Interviewer: The target is the bifunctional adenosylcobalamin biosynthesis protein from Methylococcus geothermalis, or possibly one domain of it.
Target sequence: MKELILGGARSGKSRHAEQRAVLSGLDVVYVATAVAGDAEMAARIGGHRARRPESWLTVEEPLALAARLEDNAGPGRFVLVDCLTLWLGNLLAEGEDVFRRERQALLQVLPGLAGPVCLVSNEVGHGIVPANPLARRFVDEAGWLHQELAALCDRVVWMAAGLPLLLKGAS
Starting binder, a 64-residue minibinder and the first template: MTLEQIRAVAEKGTPDTPEEKKIARLIINMAMLALHGDEHPGGRLAKKAIKKNPELKKLYDEQF

Folding the sequences together gives this model.
């Protein structure tokens, strides 16, 4: 099963995804998309890790997400990706060739992966209209990516105030 | 980096040099600050950068 979990700031999206992973009873692979070596991001990852079970394997991958999913997805494993907006930002900041390649690779790989995969992302279509062209592109690309992933995933959940709203699939 | 460099990378949209990649990352982080505040790690980095540079704060207020 492939699941997309969306929500705004402080919506509970990461906590909900982590609870889904725990309740699966499977071996969990947590894929962190934050850029390594960033002191603020490293502290953020450490805080998340302190909240997560010690048995979870953490994989840090800011760019080649499709490859890491292929490496880690399988029967008996639950793969949790947190988060796609960090990943997409990393791709856009790396350049057009990396962006096109890695975005396409994820969409091509995801449907055929064995075992459950859960993708966490931020809703970015509410609240602002950026005047900055690159920021506007980021918002547009995130929205388009979410639409494509929602079409490929079996479950889509919208988090509001810590409560899940099922947009697609069965509870 | 200068405001002129930041504006140029924003209009270009595709970074080519290491310096342009750093600038692109800052711009995207500012977008996440506007959308999700300091909960998003990129937003936290942008918030710190804006506090240190009044010209960046002016750009942020104009465009985000």
């Amino acid at each position: 099963m492939k699941e997309l979990i969306l929500g705004g700031a402080r919506s509970g999206k990461s906590r909900h995804a982590e609870q889904r992973a725990v309740l699966s009873g499977l071996d969990v692979v947590y894929v962190a998309t934050a850029v390594a070596g960033d002191a603020e991001m490293a502290a953020r990852i450490g805080g998340h890790r302190a909240r997560r079970p010690e048995s979870w394997l953490t994989v840090e991958e800011p760019l080649a997400l499709a490859a890491r999913l292929e490496d880690n997805a399988g029967p008996g494993r639950f793969v949790l990706v947190d988060c796609l907006t960090l990943w997409l930002g990393n791709l856009l900041a790396e350049g057009e060739d990396v962006f096109r390649r890695e975005r396409q690779a994820l969409l091509q790989v995801l449907p055929g992966l064995a075992g459950p995969v859960c993708l966490v992302s931020n809703e970015v279509g509410h609240g602002i209209v950026p005047a900055n062209p690159l920021a506007r592109r980021f918002v547009d690309e995130a929205g388009w990516l979410h639409q494509e992933l929602a079409a490929l995933c079996d479950r889509v959940v919208w988090m509001a105030a810590g409560l899940p709203l099922l947009l697609k699939g069965a509870s | 980096m200068t405001l002129e460099q930041i504006r140029a990378v924003a209009e270009k949209g595709t970074p080519d040099t290491p310096e342009e990649k750093k600038i692109a990352r800052l711009i995207i982080n500012m977008a996440m600050l506007a959308l999700h505040g300091d909960e998003h790690p990129g937003g936290r980095l942008a918030k710190k950068a804006i506090k240190k540079n009044p010209e960046l704060k002016k750009l942020y207020d104009e465009q985000f």
The structures and the binding verdicts discussed here are all computed predictions; none of them is a laboratory measurement. The first design combines p.Met32Phe+p.His40Asn+p.Leu45Phe. Position 32 is on the binder's second helix, 40 in the loop after it, and 45 on the third helix. How does it fare?

Designer: It ranks higher than the starting binder and becomes the template. Met32 packs on the target's Asn122 and Phe138; Phe32 keeps Phe138 and adds Thr85 and Leu86. Asn40 still packs on the target's Leu86, as His40 does. Phe45 keeps only Met41 of the three target residues Leu45 touches. Binder Lys21 also loses its salt bridge to the target's Glu94, so not everything improves. The broader contact of an aromatic ring at 32 plausibly helps, though the three swaps arrive together and none can be credited alone.

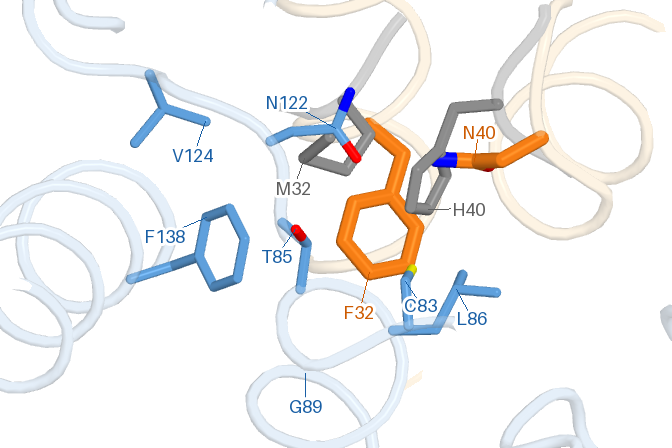
p.Met32Phe and p.His40Asn near the target's Thr85, Leu86, Asn122 and Phe138, with the old side chains gray, the new ones orange and the target's residues blue. Each close-up shows one of several predicted models, with close polar atoms joined by dashes; a bond that most other predictions lack is treated as absent in the text.

Interviewer: Next, p.Ala24Asn+p.Phe32Val+p.Asn40Glu. Ala24 is on helix 2, against the target's Ala93. What happens?

Designer: Computed binding goes down by a large margin, so the template stays. Val32 holds on to the target's Phe138 but gives up Thr85 and Leu86. Glu40 trades packing on Leu86 for a salt bridge with the target's Lys13, while Asn24 keeps Ala93 and adds Leu134. A likely weak point is valine's smaller size, which leaves less surface against the target than phenylalanine does. The new salt bridge evidently doesn't make up for whatever is lost.

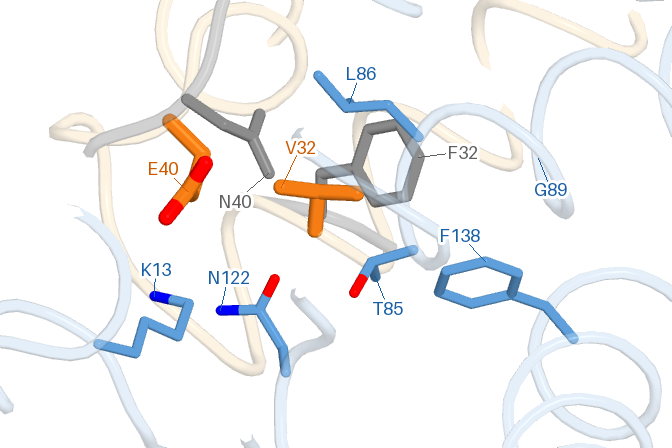
p.Phe32Val and p.Asn40Glu near the target's Lys13, Thr85, Leu86 and Phe138.

Interviewer: Then p.Gly13Glu+p.Pro41Arg+p.Phe64Arg. Gly13 is in the first loop, Pro41 begins helix 3, and Phe64 is the binder's last residue.

Designer: This design ranks lower, and the template is unchanged. Phe64 packs on the target's Pro130, Asn132 and Ala135; Arg64 finds no lasting partner there. Arg41 keeps the target's Asp38 but drops Ala42. At 13, the binder's backbone gains a hydrogen bond to the target's Arg137, which is not the work of the glutamate side chain. Replacing an aromatic ring with a charged, flexible chain at 64 may be part of the cost.

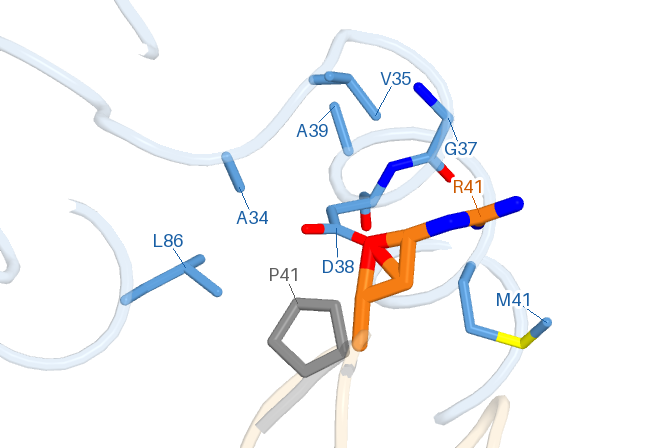
p.Pro41Arg near the target's Asp38, Met41 and Leu86.

Interviewer: Now p.Leu35Met+p.Glu39Met+p.Pro41Met. Leu35 faces the target from helix 2, and Glu39 is in the loop beside the target's Arg10.

Designer: The modelled interaction gets weaker, and the template holds. Met35 touches the same three target residues as Leu35: Val124, Phe138 and Val139. The visible changes are elsewhere. Glu39's side chain hydrogen-bonds to the backbone of Arg10 and packs on Ala9; Met39 only packs on Arg10. Met41 leaves Asp38 and Ala42 for the target's Met41 and Ile45. Methionine cannot replace glutamate's charge or its hydrogen bond, which may explain some of the drop.

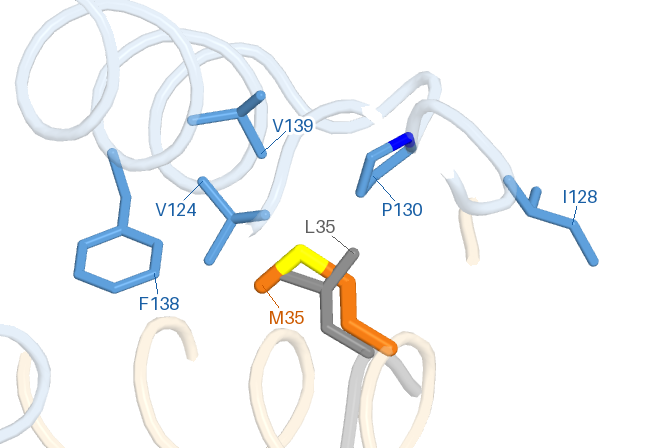
p.Leu35Met near the target's Val124, Phe138 and Val139.

Interviewer: The next design is p.Glu39Asp+p.Pro41Phe+p.Arg44Asp. In the template, Arg44 packs on the target's Ala42 from helix 3.

Designer: Predicted affinity decreases sharply, and the swaps are not kept. The model settles on no reliable placement for this binder, so there are no new contacts to compare. What is at stake is clear from the template: Glu39's hold on Ala9 and Arg10, Pro41's packing on Asp38 and Ala42, and Arg44's contact with Ala42. Which of the three swaps does the damage can't be told.

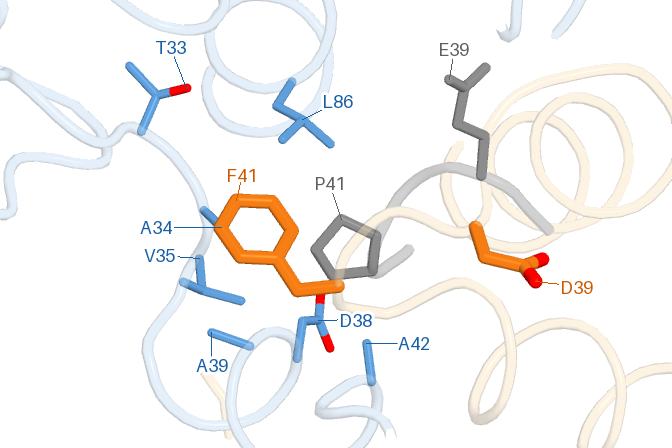
p.Pro41Phe and p.Glu39Asp laid onto the earlier design's pose, near the target's Val35, Asp38, Ala42 and Leu86.

Interviewer: And p.Lys21Tyr+p.Arg25Glu+p.Glu39Arg? Lys21 and Arg25 are both on helix 2, Lys21 against the target's Glu94 and Arg25 against Val35, Asn90 and Ala93.

Designer: It ranks far lower, leaving the template in place. Again the predicted complex is too uncertain to read contacts from. Arg25 hydrogen-bonds to Asn90 in the template, and Glu39 sits by the target's Arg10. An arginine at 39 would put positive charge near positive charge, a plausible source of trouble, but the other two swaps could matter just as much.

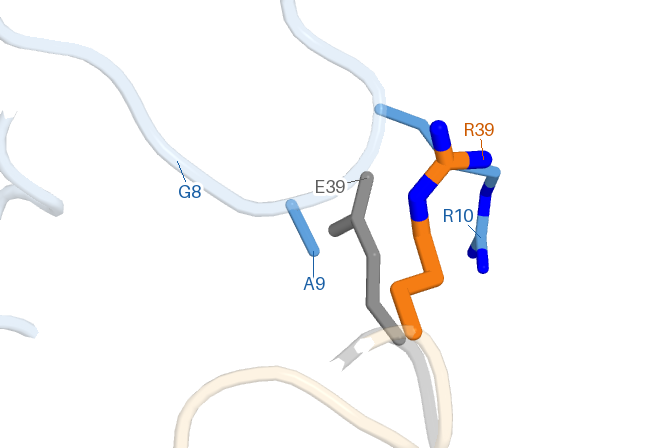
p.Glu39Arg near the target's Gly8, Ala9 and Arg10.

Interviewer: Next comes p.Lys21Ala+p.Asp38Trp+p.Phe45Tyr. Asp38 is a loop residue that forms a salt bridge with the target's Arg10.

Designer: Computed binding goes down, and the template remains. Trp38 makes no lasting contact, so the salt bridge is gone. Glu39 picks up a salt bridge with Arg10 but loses its packing on Ala9 and its hydrogen bond to Arg10's backbone. Ala21 falls short of Glu94, and Tyr45 sits only loosely near the target's Met41. Losing the negative charge at 38 is a reasonable suspect, since tryptophan can't pair with arginine in that way.

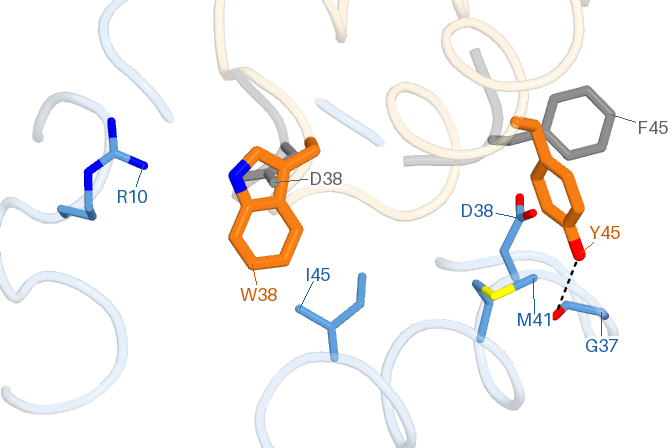
p.Phe45Tyr and p.Asp38Trp near the target's Arg10, Asp38 and Met41.

Interviewer: Now p.His36Phe+p.Lys48Arg+p.Lys58Ala. His36 is on helix 2 against the target's Asn122 and Val124; Lys48 packs on Met41 from helix 3; Lys58, on helix 4, touches nothing.

Designer: The modelled interaction gets stronger, and this design becomes the template. Phe36 keeps Asn122 and Val124 and adds the target's Thr85 and Phe138. Arg48 loses the contact with Met41, and position 58 stays clear of the target before and after. The added aromatic surface at 36 is the likeliest contributor, as it is the only one of the three swaps that gains contacts, but no design tests it alone.

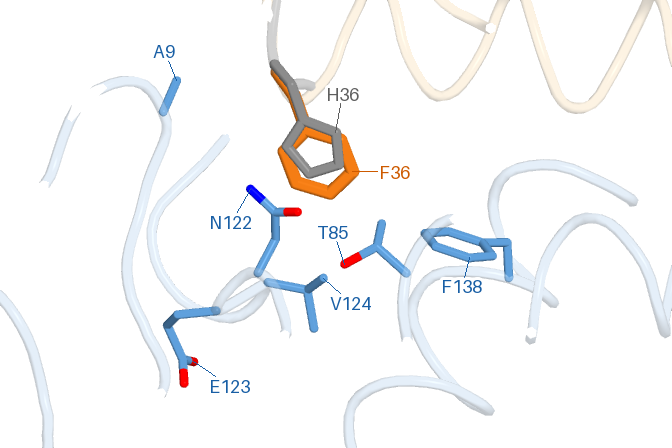
p.His36Phe near the target's Thr85, Asn122, Val124 and Phe138.

Interviewer: On that new template, p.Lys21Ile+p.Leu35His+p.Phe64Ala.

Designer: Predicted affinity decreases by a wide margin, so nothing carries over. No dependable pose emerges. The template's contacts at these positions are Lys21 on Glu94, Leu35 on Phe138 and Val139, and Phe64 on Pro130, Asn132 and Ala135. Histidine is more polar than leucine and alanine much smaller than phenylalanine, so both may suit these greasy surfaces poorly. That remains a guess without a pose.

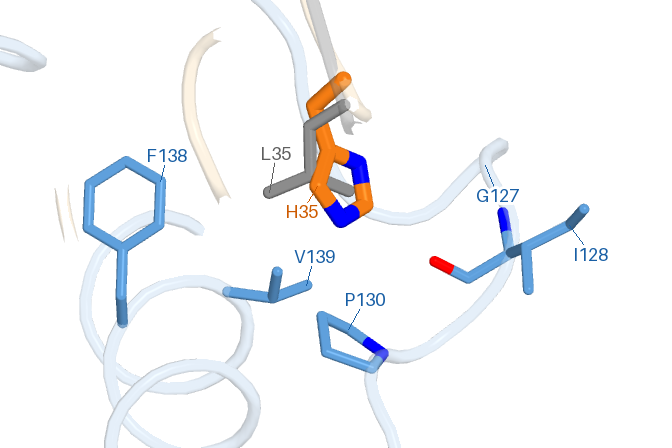
p.Leu35His near the target's Ile128, Phe138 and Val139.

Interviewer: What about p.Ala10Ile+p.Gly13Ser+p.Arg25Ile? Ala10 is on helix 1, at the edge of the interface near the target's Asn132.

Designer: This one ranks far lower, and the template stands. Ile25 loses the hydrogen bond to Asn90 and only grazes Ala93. Ile10 does pack on Asn132, and Ser13 stays at the fringe. Farther off, Gln63 loses its backbone hydrogen bonds to the target's Ala131 and Asn132, and the binder's Arg44 ends up near the target's Arg44, like charge beside like charge. Isoleucine's inability to hydrogen-bond through its side chain may count against it at 25.

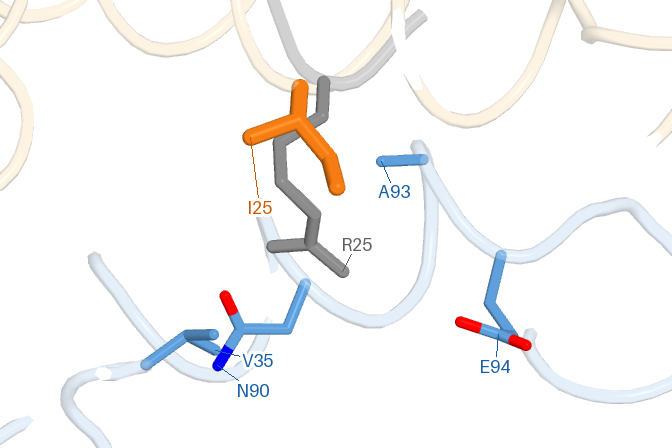
p.Arg25Ile near the target's Val35, Asn90 and Ala93.

Interviewer: Then p.Phe36His+p.Phe45Leu+p.Gln63Asn. Gln63 is near the end of helix 4, bonded to the target's Ala131 and Asn132.

Designer: Computed binding goes down; the template is kept. His36 retains Asn122 alone, losing Thr85, Val124 and Phe138. Leu45 actually packs on the target's Asp38 and Met41 better than Phe45 does. Asn63 keeps the backbone bond to Ala131 but loses every contact with Asn132. Less apolar surface at 36 could explain part of the decline, alongside the losses at 63.

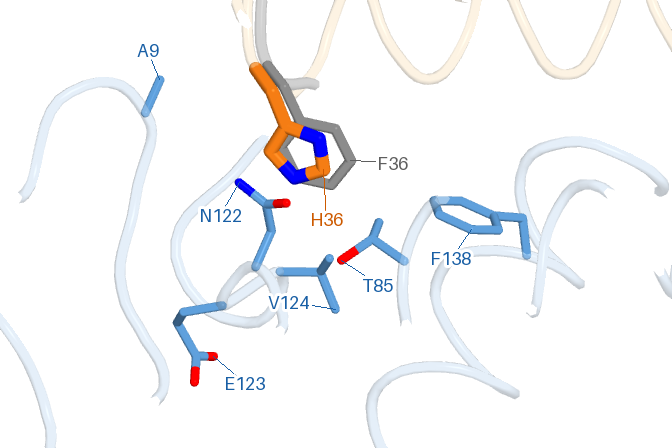
p.Phe36His near the target's Thr85, Asn122, Val124 and Phe138.

Interviewer: Next, p.Ile27Thr+p.Arg44Tyr+p.Phe64Met. Ile27 packs on the target's Leu134 from helix 2.

Designer: The modelled interaction gets weaker, with no change of template. Thr27 still packs on Leu134. Tyr44 looks busy: it hydrogen-bonds to the target's Glu40 and packs on Glu40, Met41 and Arg44. Met64, however, loses Pro130, Asn132 and Ala135, and Glu39 loses Ala9 and its salt bridge with Lys13. Since methionine is also hydrophobic, position 64 may need the aromatic ring and not just greasiness.

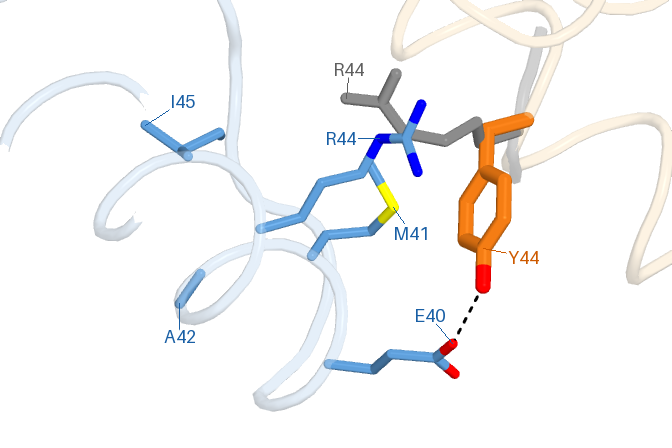
p.Arg44Tyr near the target's Glu40, Met41 and Arg44.

Interviewer: And p.Lys21Val+p.Ala24Phe+p.Phe64Asn?

Designer: It ranks far lower and is set aside. The prediction gives no trustworthy arrangement of the two chains. In the template, small Ala24 lies against the target's Ala93, so a bulky phenylalanine may not fit there. Valine also lacks the charge that Lys21 holds near Glu94, and Asn64 lacks the ring. The three effects can't be separated.

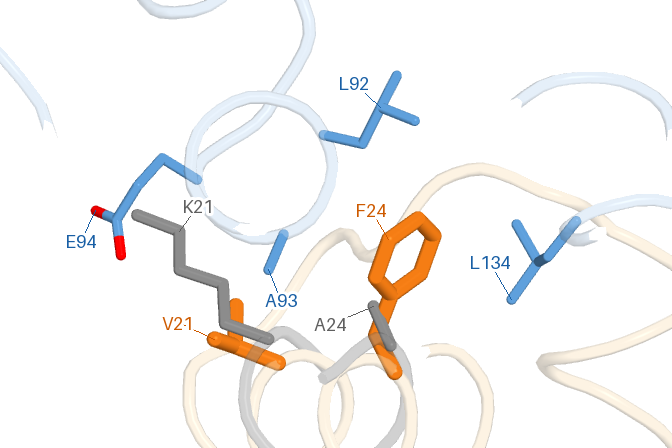
p.Ala24Phe and p.Lys21Val near the target's Ala93, Glu94 and Leu134.

Interviewer: Now p.Ala24Val+p.Phe36Leu+p.Gln63Tyr.

Designer: Predicted affinity decreases, and the template survives. Val24 keeps Ala93 and adds Leu134. Leu36 holds Asn122 and Val124 but misses Thr85 and Phe138. Tyr63 still packs on Asn132 and keeps the backbone bond to Ala131, yet loses its hydrogen bonds to Asn132. Leucine is hydrophobic but smaller than phenylalanine, so reach may matter at 36 as well as greasiness.

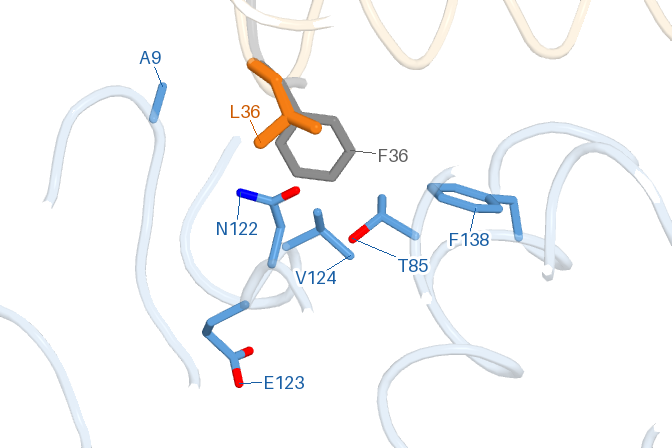
p.Phe36Leu near the target's Thr85, Asn122, Val124 and Phe138.

Interviewer: The next is p.Lys21Asn+p.Asp38Glu+p.Phe64Gln, which keeps the negative charge at 38.

Designer: It ranks lower, so the template is unchanged. Despite its charge, Glu38 makes no lasting contact, and the salt bridge with Arg10 disappears. Asn21 only skims Ala93 and Glu94, and Gln64 loses all three of Phe64's partners. Glutamate is one carbon longer than aspartate, so length as well as charge may matter at 38.

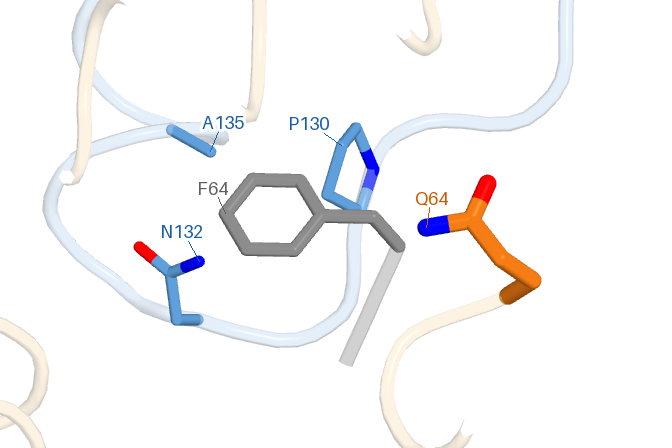
p.Phe64Gln near the target's Pro130, Asn132 and Ala135.

Interviewer: Then p.Lys21Asn+p.Gly42Trp+p.Gln63Met. Gly42 is on helix 3 and makes no contact in the template.

Designer: Computed binding goes down, and the swaps are dropped. Trp42 does find the target, packing on Val35 and Leu86. Against that, Met63 packs on Asn132 but loses the hydrogen bonds to Ala131 and Asn132, and Asn21 again has only a faint touch on Glu94. Methionine's side chain can't replace glutamine's polar group, a plausible part of the loss.

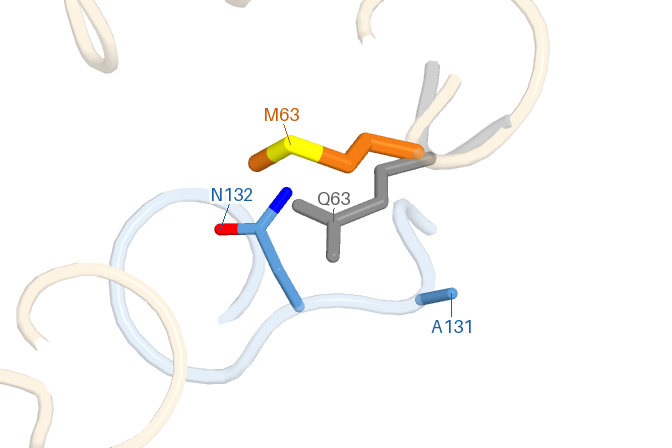
p.Gln63Met near the target's Ala131 and Asn132.

Interviewer: And p.Gly13Glu+p.Asn40Ser+p.Phe64Leu?

Designer: The modelled interaction gets much weaker, and the template stays as it is. Leu64 slips away from Pro130, Asn132 and Ala135, and the shorter Ser40 only brushes Leu86. The binder's backbone at 13 gains a bond to Arg137, and helix 1 picks up contacts with Asn132, Pro133 and Leu134. Those gains don't offset the drop, whose size the contacts don't fully explain.

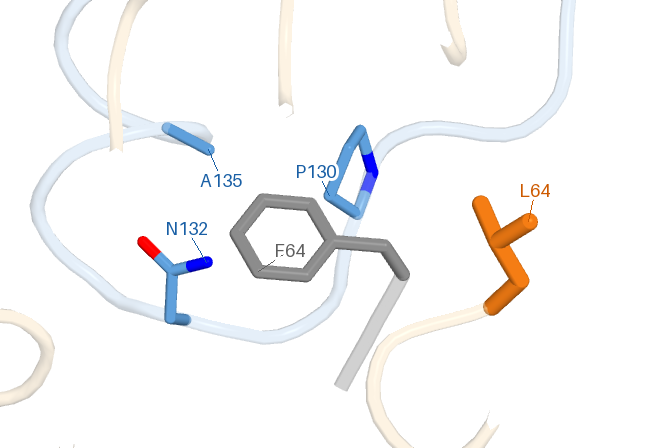
p.Phe64Leu near the target's Pro130, Asn132 and Ala135.

Interviewer: Which design is best overall, then?

Designer: The one that brings in p.His36Phe+p.Lys48Arg+p.Lys58Ala on top of p.Met32Phe+p.His40Asn+p.Leu45Phe. It ranks far higher than the starting binder, and its predicted interface is confident.
Final sequence: MTLEQIRAVAEKGTPDTPEEKKIARLIINMAFLALFGDENPGGRFAKRAIKKNPELKALYDEQF

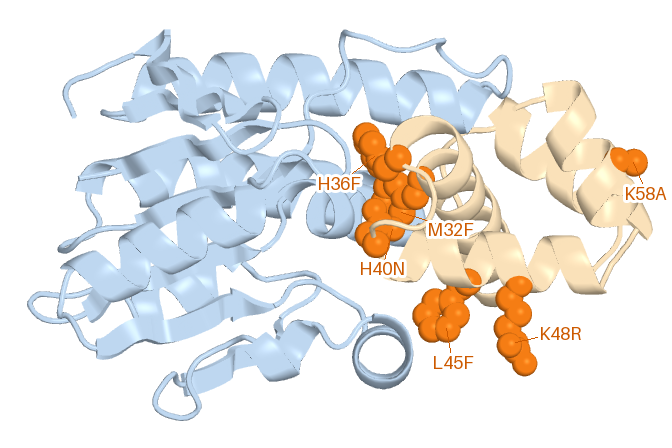
The whole final complex, with the target pale blue, the binder pale orange and the side chains that differ from the start shown as orange spheres.

Interviewer: What does this target want from a binder?

Designer: The predictions favor a greasy, partly aromatic face on helix 2. Phenylalanines at 32 and 36 cover the target's Thr85, Leu86, Asn122, Val124 and Phe138, and the smaller or more polar replacements tried there all sit in lower-ranked designs. Leu35 and Ile28 extend that face. Ala24 is best left small: asparagine, valine and phenylalanine all come with losses, though never alone.

Around it, charge and polarity should match the target. Lys21 suits Glu94, Arg25 bonds to Asn90, Asp38 pairs with Arg10, and Glu39 serves Arg10 and Lys13. Every replacement tried at these four positions accompanies a weaker prediction, but always with other swaps, so their separate weights are unknown.

At the far end, Gln63 hydrogen-bonds to the target's Asn132 and Phe64 packs beside it. No substitute at 64, whether charged, polar or hydrophobic, keeps the phenylalanine's contacts. The predictions advise against trading these anchors for new contacts elsewhere: Glu40's salt bridge, Tyr44's hydrogen bond and Trp42's packing all appear in designs that rank lower.